The target is a DUF6883 domain-containing protein from Methylobacteriaceae: MSLDDQPTSWLIDQDKITKYLLNLTHRSGGPKPRFFLAFGFAIERPQILAHALASHPILNPPGRERTMPLGYPRLVFEGPLETPDGRAPQIRTVWQCEHPTEARFLTAVPLTR

The starting binder is a nanobody, numbered sequentially along its chain: QVQLQESGGGLVQPGGSLRLSCAASGFFVIGAPMSWVRQAPGEGREWVSGIIGVRATTDYADSVKGRFTIARDNVKNTLYLLMDSLKSDDTAVYYCAKHLRFGDLRDLSLYDSWGQGTQVTVSS

Structure prediction before any mutation:
């Protein structure tokens, strides 16, 4: 995908934040909830993480498109995430493009080892 | 599921003010292009104002510029339309809408989710 074809809409389902990324009891989340909580995000204010994730592609262009043989293409961005505590750790965000102008959030992966 | 619910309409005198609210659920408003659209009796739908992006870029129809303010509360996940200096020509049902895809925010065919509408009546 060229830089001129990037989405203008970055949609995040509420469950991705409240039931997955900030949910300490979610077995499939692995270390992710502890990571995001450690940087100052809180389940009581899920919109703060949503804001940071929606900002991440805009602040870390141009991203990389992955063609998926059996599904919609994905966009992958890597770079610092704005956090409440200001430390701005490196993460990867992954988005699914079901429409040319709309990307739907799939997951975020810490890149700090 | 995406849901939009408008409120705050009513009867007001010319020169008066109203604040419309649109509570969104199923998605976070900060990441989605959203607009207010109105429909006066016997007329088609008219785009009023829109907001897009994390930095909240706003735009307004010429007929409301300087009188209406679109705003977003990310904590309450709510879109607002602050209407001042209301005129009889502002009488309409006001809809909150979520944009499906990029393009001109004024292109009403690009909106995939609509609220039920709230009636604003401006009468002398």

Every structure and every verdict on binding here is computed rather than measured.

Would you call the binder mutation L100K a gain or a loss for binding? A predicted loss. It replaces a hydrophobic leucine in CDR3 with a flexible, positively charged lysine. Neither this variant nor the starting design can be placed reliably on the target, so no contact explains the drop. The starting design remains the running best.

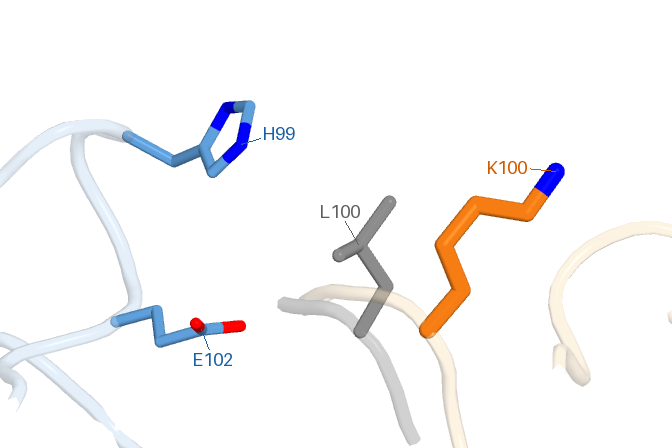
L100K is shown with target H99 and E102, with the old side chain gray, the new one orange and the target's residues blue. Each close-up shows one of several predicted models, with close polar atoms joined by dashes; the text counts only contacts that most of the models share.

Does I30R raise, lower or preserve binding? It lowers predicted binding. A branched hydrocarbon in CDR1 becomes a long, charged arginine. Charge is costly to bury without a partner, but with both poses uncertain we cannot tell whether that happens here.

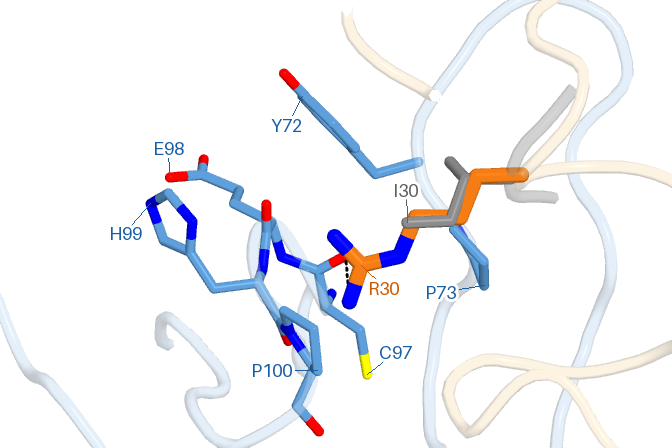
I30R is shown with target Y72, P73, E98 and H99, the old binder laid onto the new pose.

Does F27Y+L100M improve recognition of the target? No, modelled recognition is about the same. Both mutations are conservative: the CDR1 ring gains a hydroxyl, and the CDR3 side chain stays hydrophobic. There is still no dependable pose, and neither mutation is kept.

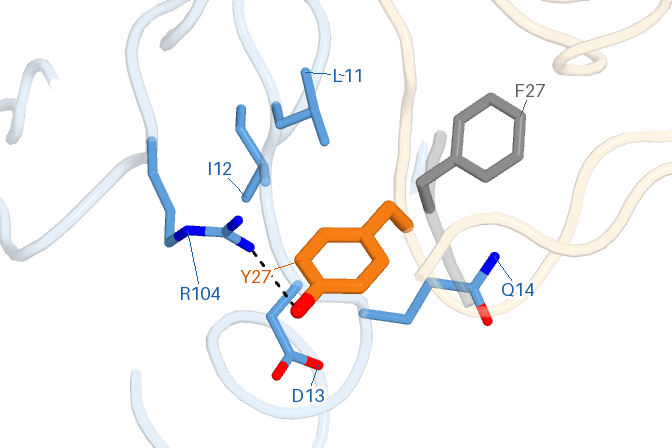
F27Y is shown with target L11, I12, D13, Q14 and R104.

How does G31E+V54I stack up against the running best? Behind it, by prediction. A flexible CDR1 glycine acquires an acidic side chain, while a CDR2 valine grows by one carbon. Either could be responsible, and the structures are too uncertain to separate them.

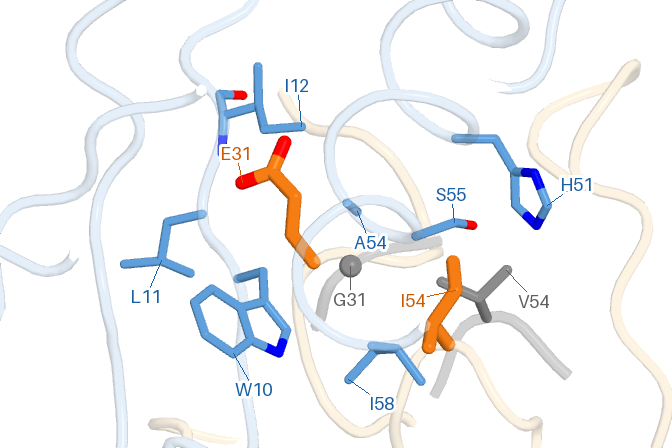
G31E+V54I is shown with target W10, L11, I12, H51, A54, S55 and I58.

Is G31V a gain or a loss, in your view? A computed loss. This time position 31 changes alone. Glycine allows backbone shapes and close approaches that valine resists, so CDR1 may need that freedom, although no trustworthy contacts confirm it.

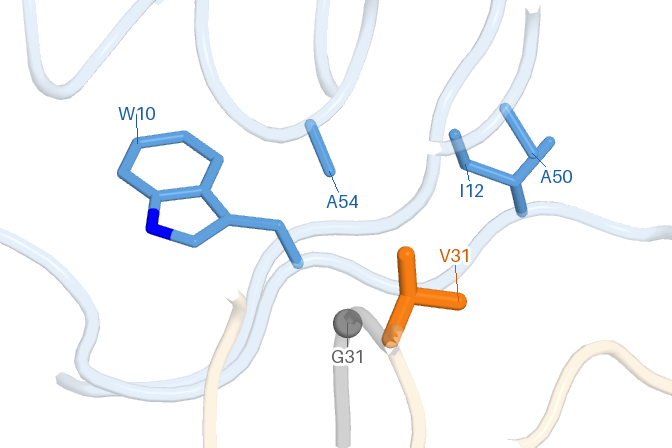
G31V is shown with target W10, I12, A50 and A54.

Will F28R+V54I raise binding, lower it or preserve it? It is expected to lower it. CDR1 trades an aromatic ring for a positive charge, alongside the same small enlargement in CDR2. F28R is the more drastic chemistry, but without a settled pose the blame stays with the pair.

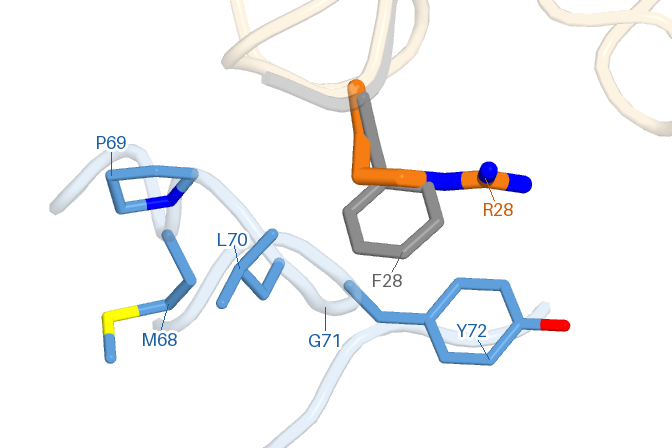
F28R is shown with target M68, P69, L70, G71 and Y72, the old binder laid onto the new pose.

Does F27H+F102L confer better recognition? No, predicted recognition is essentially unaffected. One phenylalanine becomes a smaller, polar ring in CDR1, and another becomes an aliphatic side chain in CDR3. The binder's placement remains unresolved, and the running best stands.

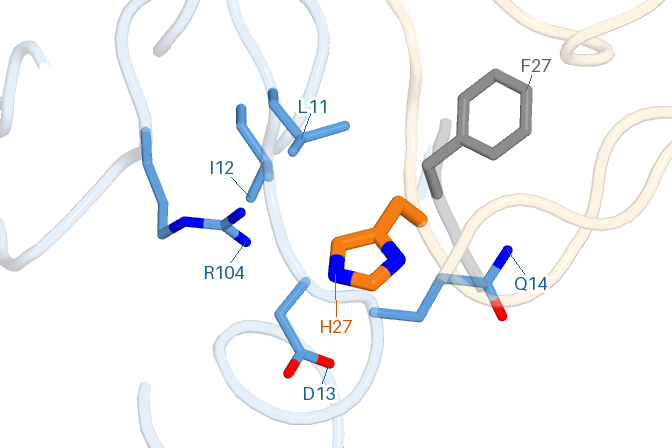
F27H is shown with target L11, I12, D13, Q14 and R104.

Where does G31W+V54L stand against the running best? Behind it in computed binding. Position 31 takes the bulkiest side chain of all, and position 54 a longer hydrocarbon. There are no reliable contacts to consult, but glutamate, valine and tryptophan at 31 have each appeared in a losing variant, which suggests a preference for glycine.

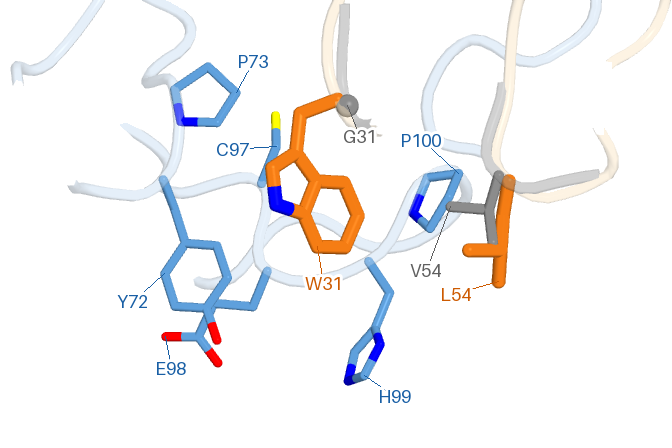
G31W+V54L is shown with target Y72, P73, E98 and H99, the old binder laid onto the new pose.

Would you judge A32V+P33D a gain or a loss? A large predicted gain, and the binder now takes a well-defined position on the target. In CDR1, V32 rests against target L11, while D33 only grazes target T8 and S9.

Valine offers the leucine more hydrophobic surface than alanine can. Replacing proline also frees the backbone and restores an amide hydrogen, which may help the loop settle beside the target strand running from S9 to L11. Either effect could matter, so the pair shares the credit. Both mutations are carried forward in the new running best.

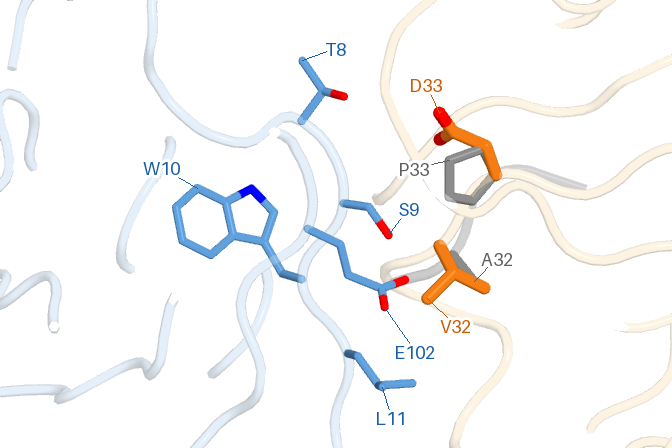
A32V+P33D is shown with target T8, S9, W10, L11 and E102.

Does G103Y strengthen, weaken or preserve binding? It roughly preserves it in the model. This CDR3 position makes no consistent contact with the target as either glycine or tyrosine. The added ring apparently finds no partner, and it is not kept.

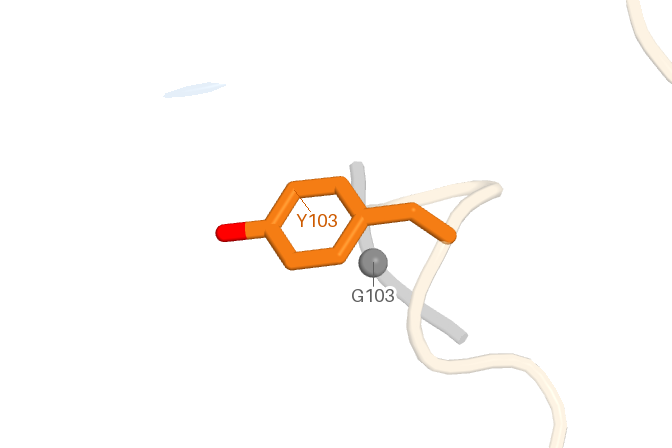
G103Y is shown with no target residue near enough to draw.

Is the target better recognized with V32A+F102G? No, predicted recognition worsens. Where V32 sat against target L11, alanine only brushes it and target S9. In CDR3, removing the F102 ring ends its packing against target T8 and T101, although the backbone hydrogen bond to T101 survives.

Elsewhere, binder D33 gains packing and a hydrogen bond with target T8, while binder V54 loses target H51. Thinner hydrophobic contact is a plausible cause, but this variant cannot say which mutation is responsible. Both are set aside.

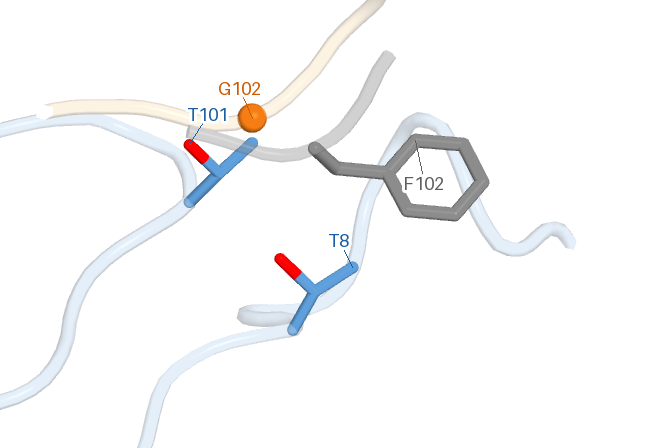
F102G is shown with target T8 and T101.

How does G26H+V54F compare with the running best? Roughly level in predicted binding. In CDR1, position 26 hydrogen-bonds to target Q14 through its backbone, which histidine does just as glycine did. Binder V54 lies against H51, A54 and I58 on a target helix, and phenylalanine keeps these while also reaching target S55. The patch seems to have room for a ring, but the pair brings no clear benefit and is dropped.

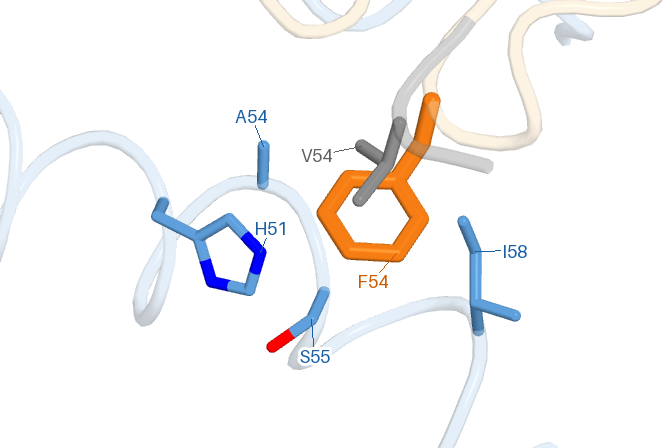
V54F is shown with target H51, A54, S55 and I58.

Which is F28S+R101Q, a gain or a loss? A large computed loss, and the variant no longer has a reliable pose. In the running best, F28 nestles among target I12, D13, Q14, I17, P46, Q47 and A50, and its backbone hydrogen-bonds to that of I12. Binder R101, in CDR3, leans on target T101. A small, polar serine could hardly fill the ring's place, which makes F28S the likelier cause, though this pair alone cannot establish that.

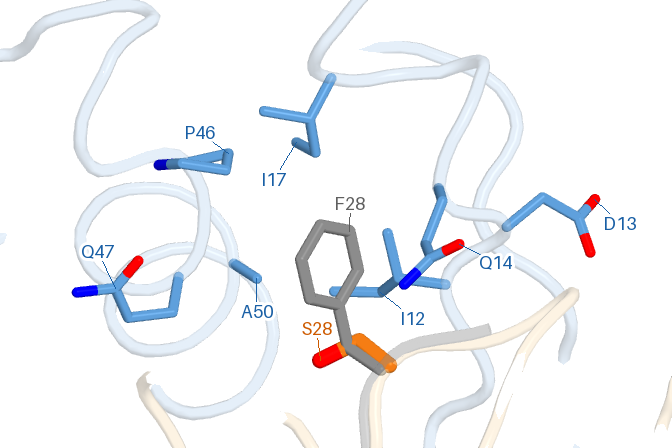
F28S is shown with target I12, Q14, I17, P46, Q47 and A50, the variant laid onto the earlier design's pose.

Is binding raised, lowered or preserved by R55G+L100G? Lowered, according to the prediction. In CDR2, R55 only skims target I58, and glycine gives up that touch. Binder L100 packs against target H99, whereas G100 makes only glancing contact with target H99 and E102. Binder V54 also loses target H51. Lost packing and looser loops could both contribute, and the running best is unchanged.

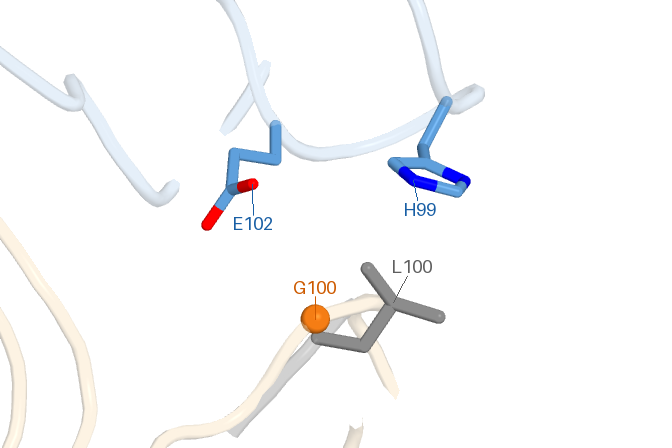
L100G is shown with target H99 and E102.

Does F28T improve recognition? No, modelled recognition becomes far worse, and the binder again cannot be placed with confidence. This variant isolates position 28. Threonine could in principle make the same backbone bond to target I12, so the missing ring is the probable cause. Phenylalanine appears to anchor the binder by spanning from target I12 and I17 to the helix carrying P46, Q47 and A50.

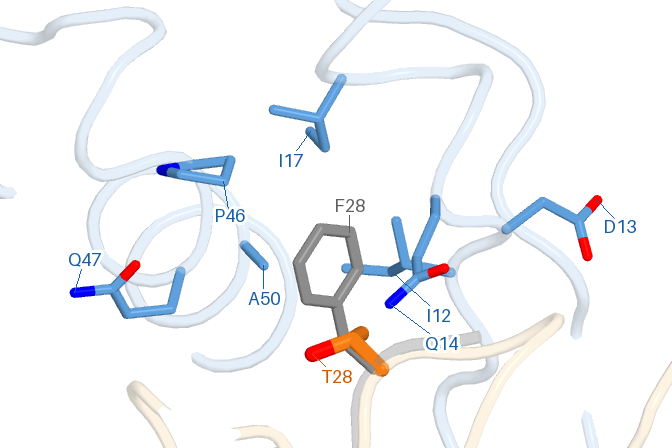
F28T is shown with target I12, Q14, I17, P46, Q47 and A50, the variant laid onto the earlier design's pose.

How does I30V+R101G measure up to the running best? Ahead of it in predicted binding. The shorter V30 keeps its contact with target A50 and H51 but no longer reaches Q47. Binder position 101 gives up arginine's packing against target T101, and the glycine instead forms a backbone-to-backbone hydrogen bond with target T8.

Other contacts shift too. Binder D33 now packs against and hydrogen-bonds to target T8 and gains a backbone hydrogen bond with target S9, while binder L100 and F102 lose their packing with target H99 and T8, respectively. Glycine may let CDR3 bring its backbone closer, although neither mutation is tested alone. Both join the running best.

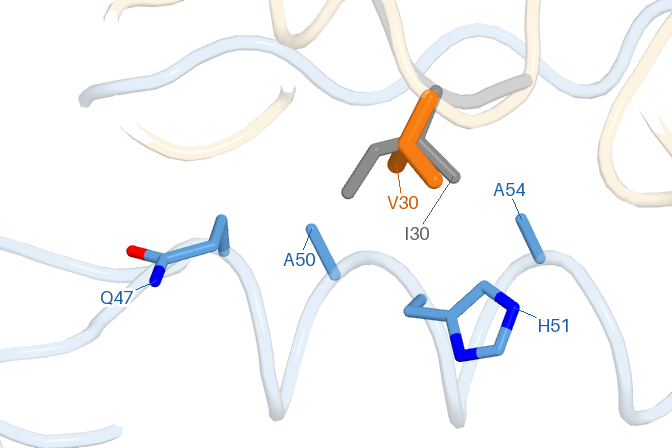
I30V is shown with target Q47, A50, H51 and A54.

Would you expect F102G by itself to be a gain or a loss? A predicted gain, and it is kept. The ring had been lying against target D5, Q6 and T101, and the glycine makes a backbone hydrogen bond to target T8 instead. Binder L100 regains target H99, and both L100 and G101 form backbone hydrogen bonds to target T101. Binder D33 gives up its recently gained contacts with target T8 and S9.

Shedding the ring seems to let CDR3 fit more closely against the target's loops. The same mutation was part of a losing variant with V32A, which casts suspicion on V32A, though positions 30 and 101 also differed then.

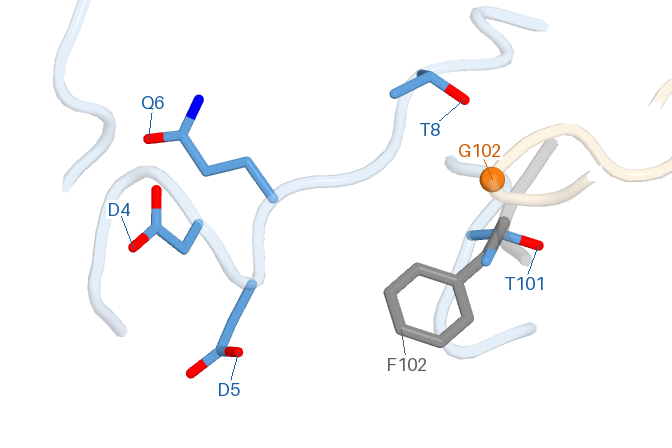
F102G is shown with target D4, D5, Q6, T8 and T101.

The best design overall carries I30V+A32V+P33D+R101G+F102G, has a confidently modelled interface and is predicted to bind far better than the start: QVQLQESGGGLVQPGGSLRLSCAASGFFVVGVDMSWVRQAPGEGREWVSGIIGVRATTDYADSVKGRFTIARDNVKNTLYLLMDSLKSDDTAVYYCAKHLGGGDLRDLSLYDSWGQGTQVTVSS

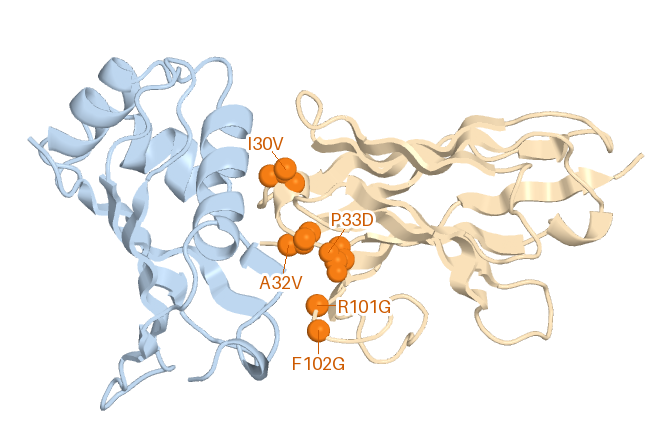
The whole final complex is shown with the target pale blue, the binder pale orange and the side chains that differ from the start as orange spheres.

What, then, does this target want from a binder? The predictions favor a CDR1 built around phenylalanine at 28, with the backbones of binder G26, F28 and G31 bonded to those of target Q14, I12 and W10. They favor glycine at 31 and compact hydrophobic residues on either side, with V30 against target A50 and H51 and V32 against target L11. The benefit of V32 comes together with aspartate in place of proline at 33. Binder F27 also covers target L11, while a hydrophobic residue at binder position 54 meets target A54, S55 and I58, and framework N74 rests on target Q47.

In CDR3, the predictions favor leucine at 100 against target H99 and E102, followed by two glycines that offer their backbones to target T101 and T8. Binder K98 packs against target L11 and forms a salt bridge with target E102, while binder D112 puts a like charge near that same glutamate. No variant tests either position.

Above all, the predictions argue against a small polar residue at 28. They also disfavor arginine at 30, lysine at 100 and a side chain at 31, although those lessons come from uncertain poses. Added bulk, as in the variants carrying V54F or G103Y, brings no clear computed benefit.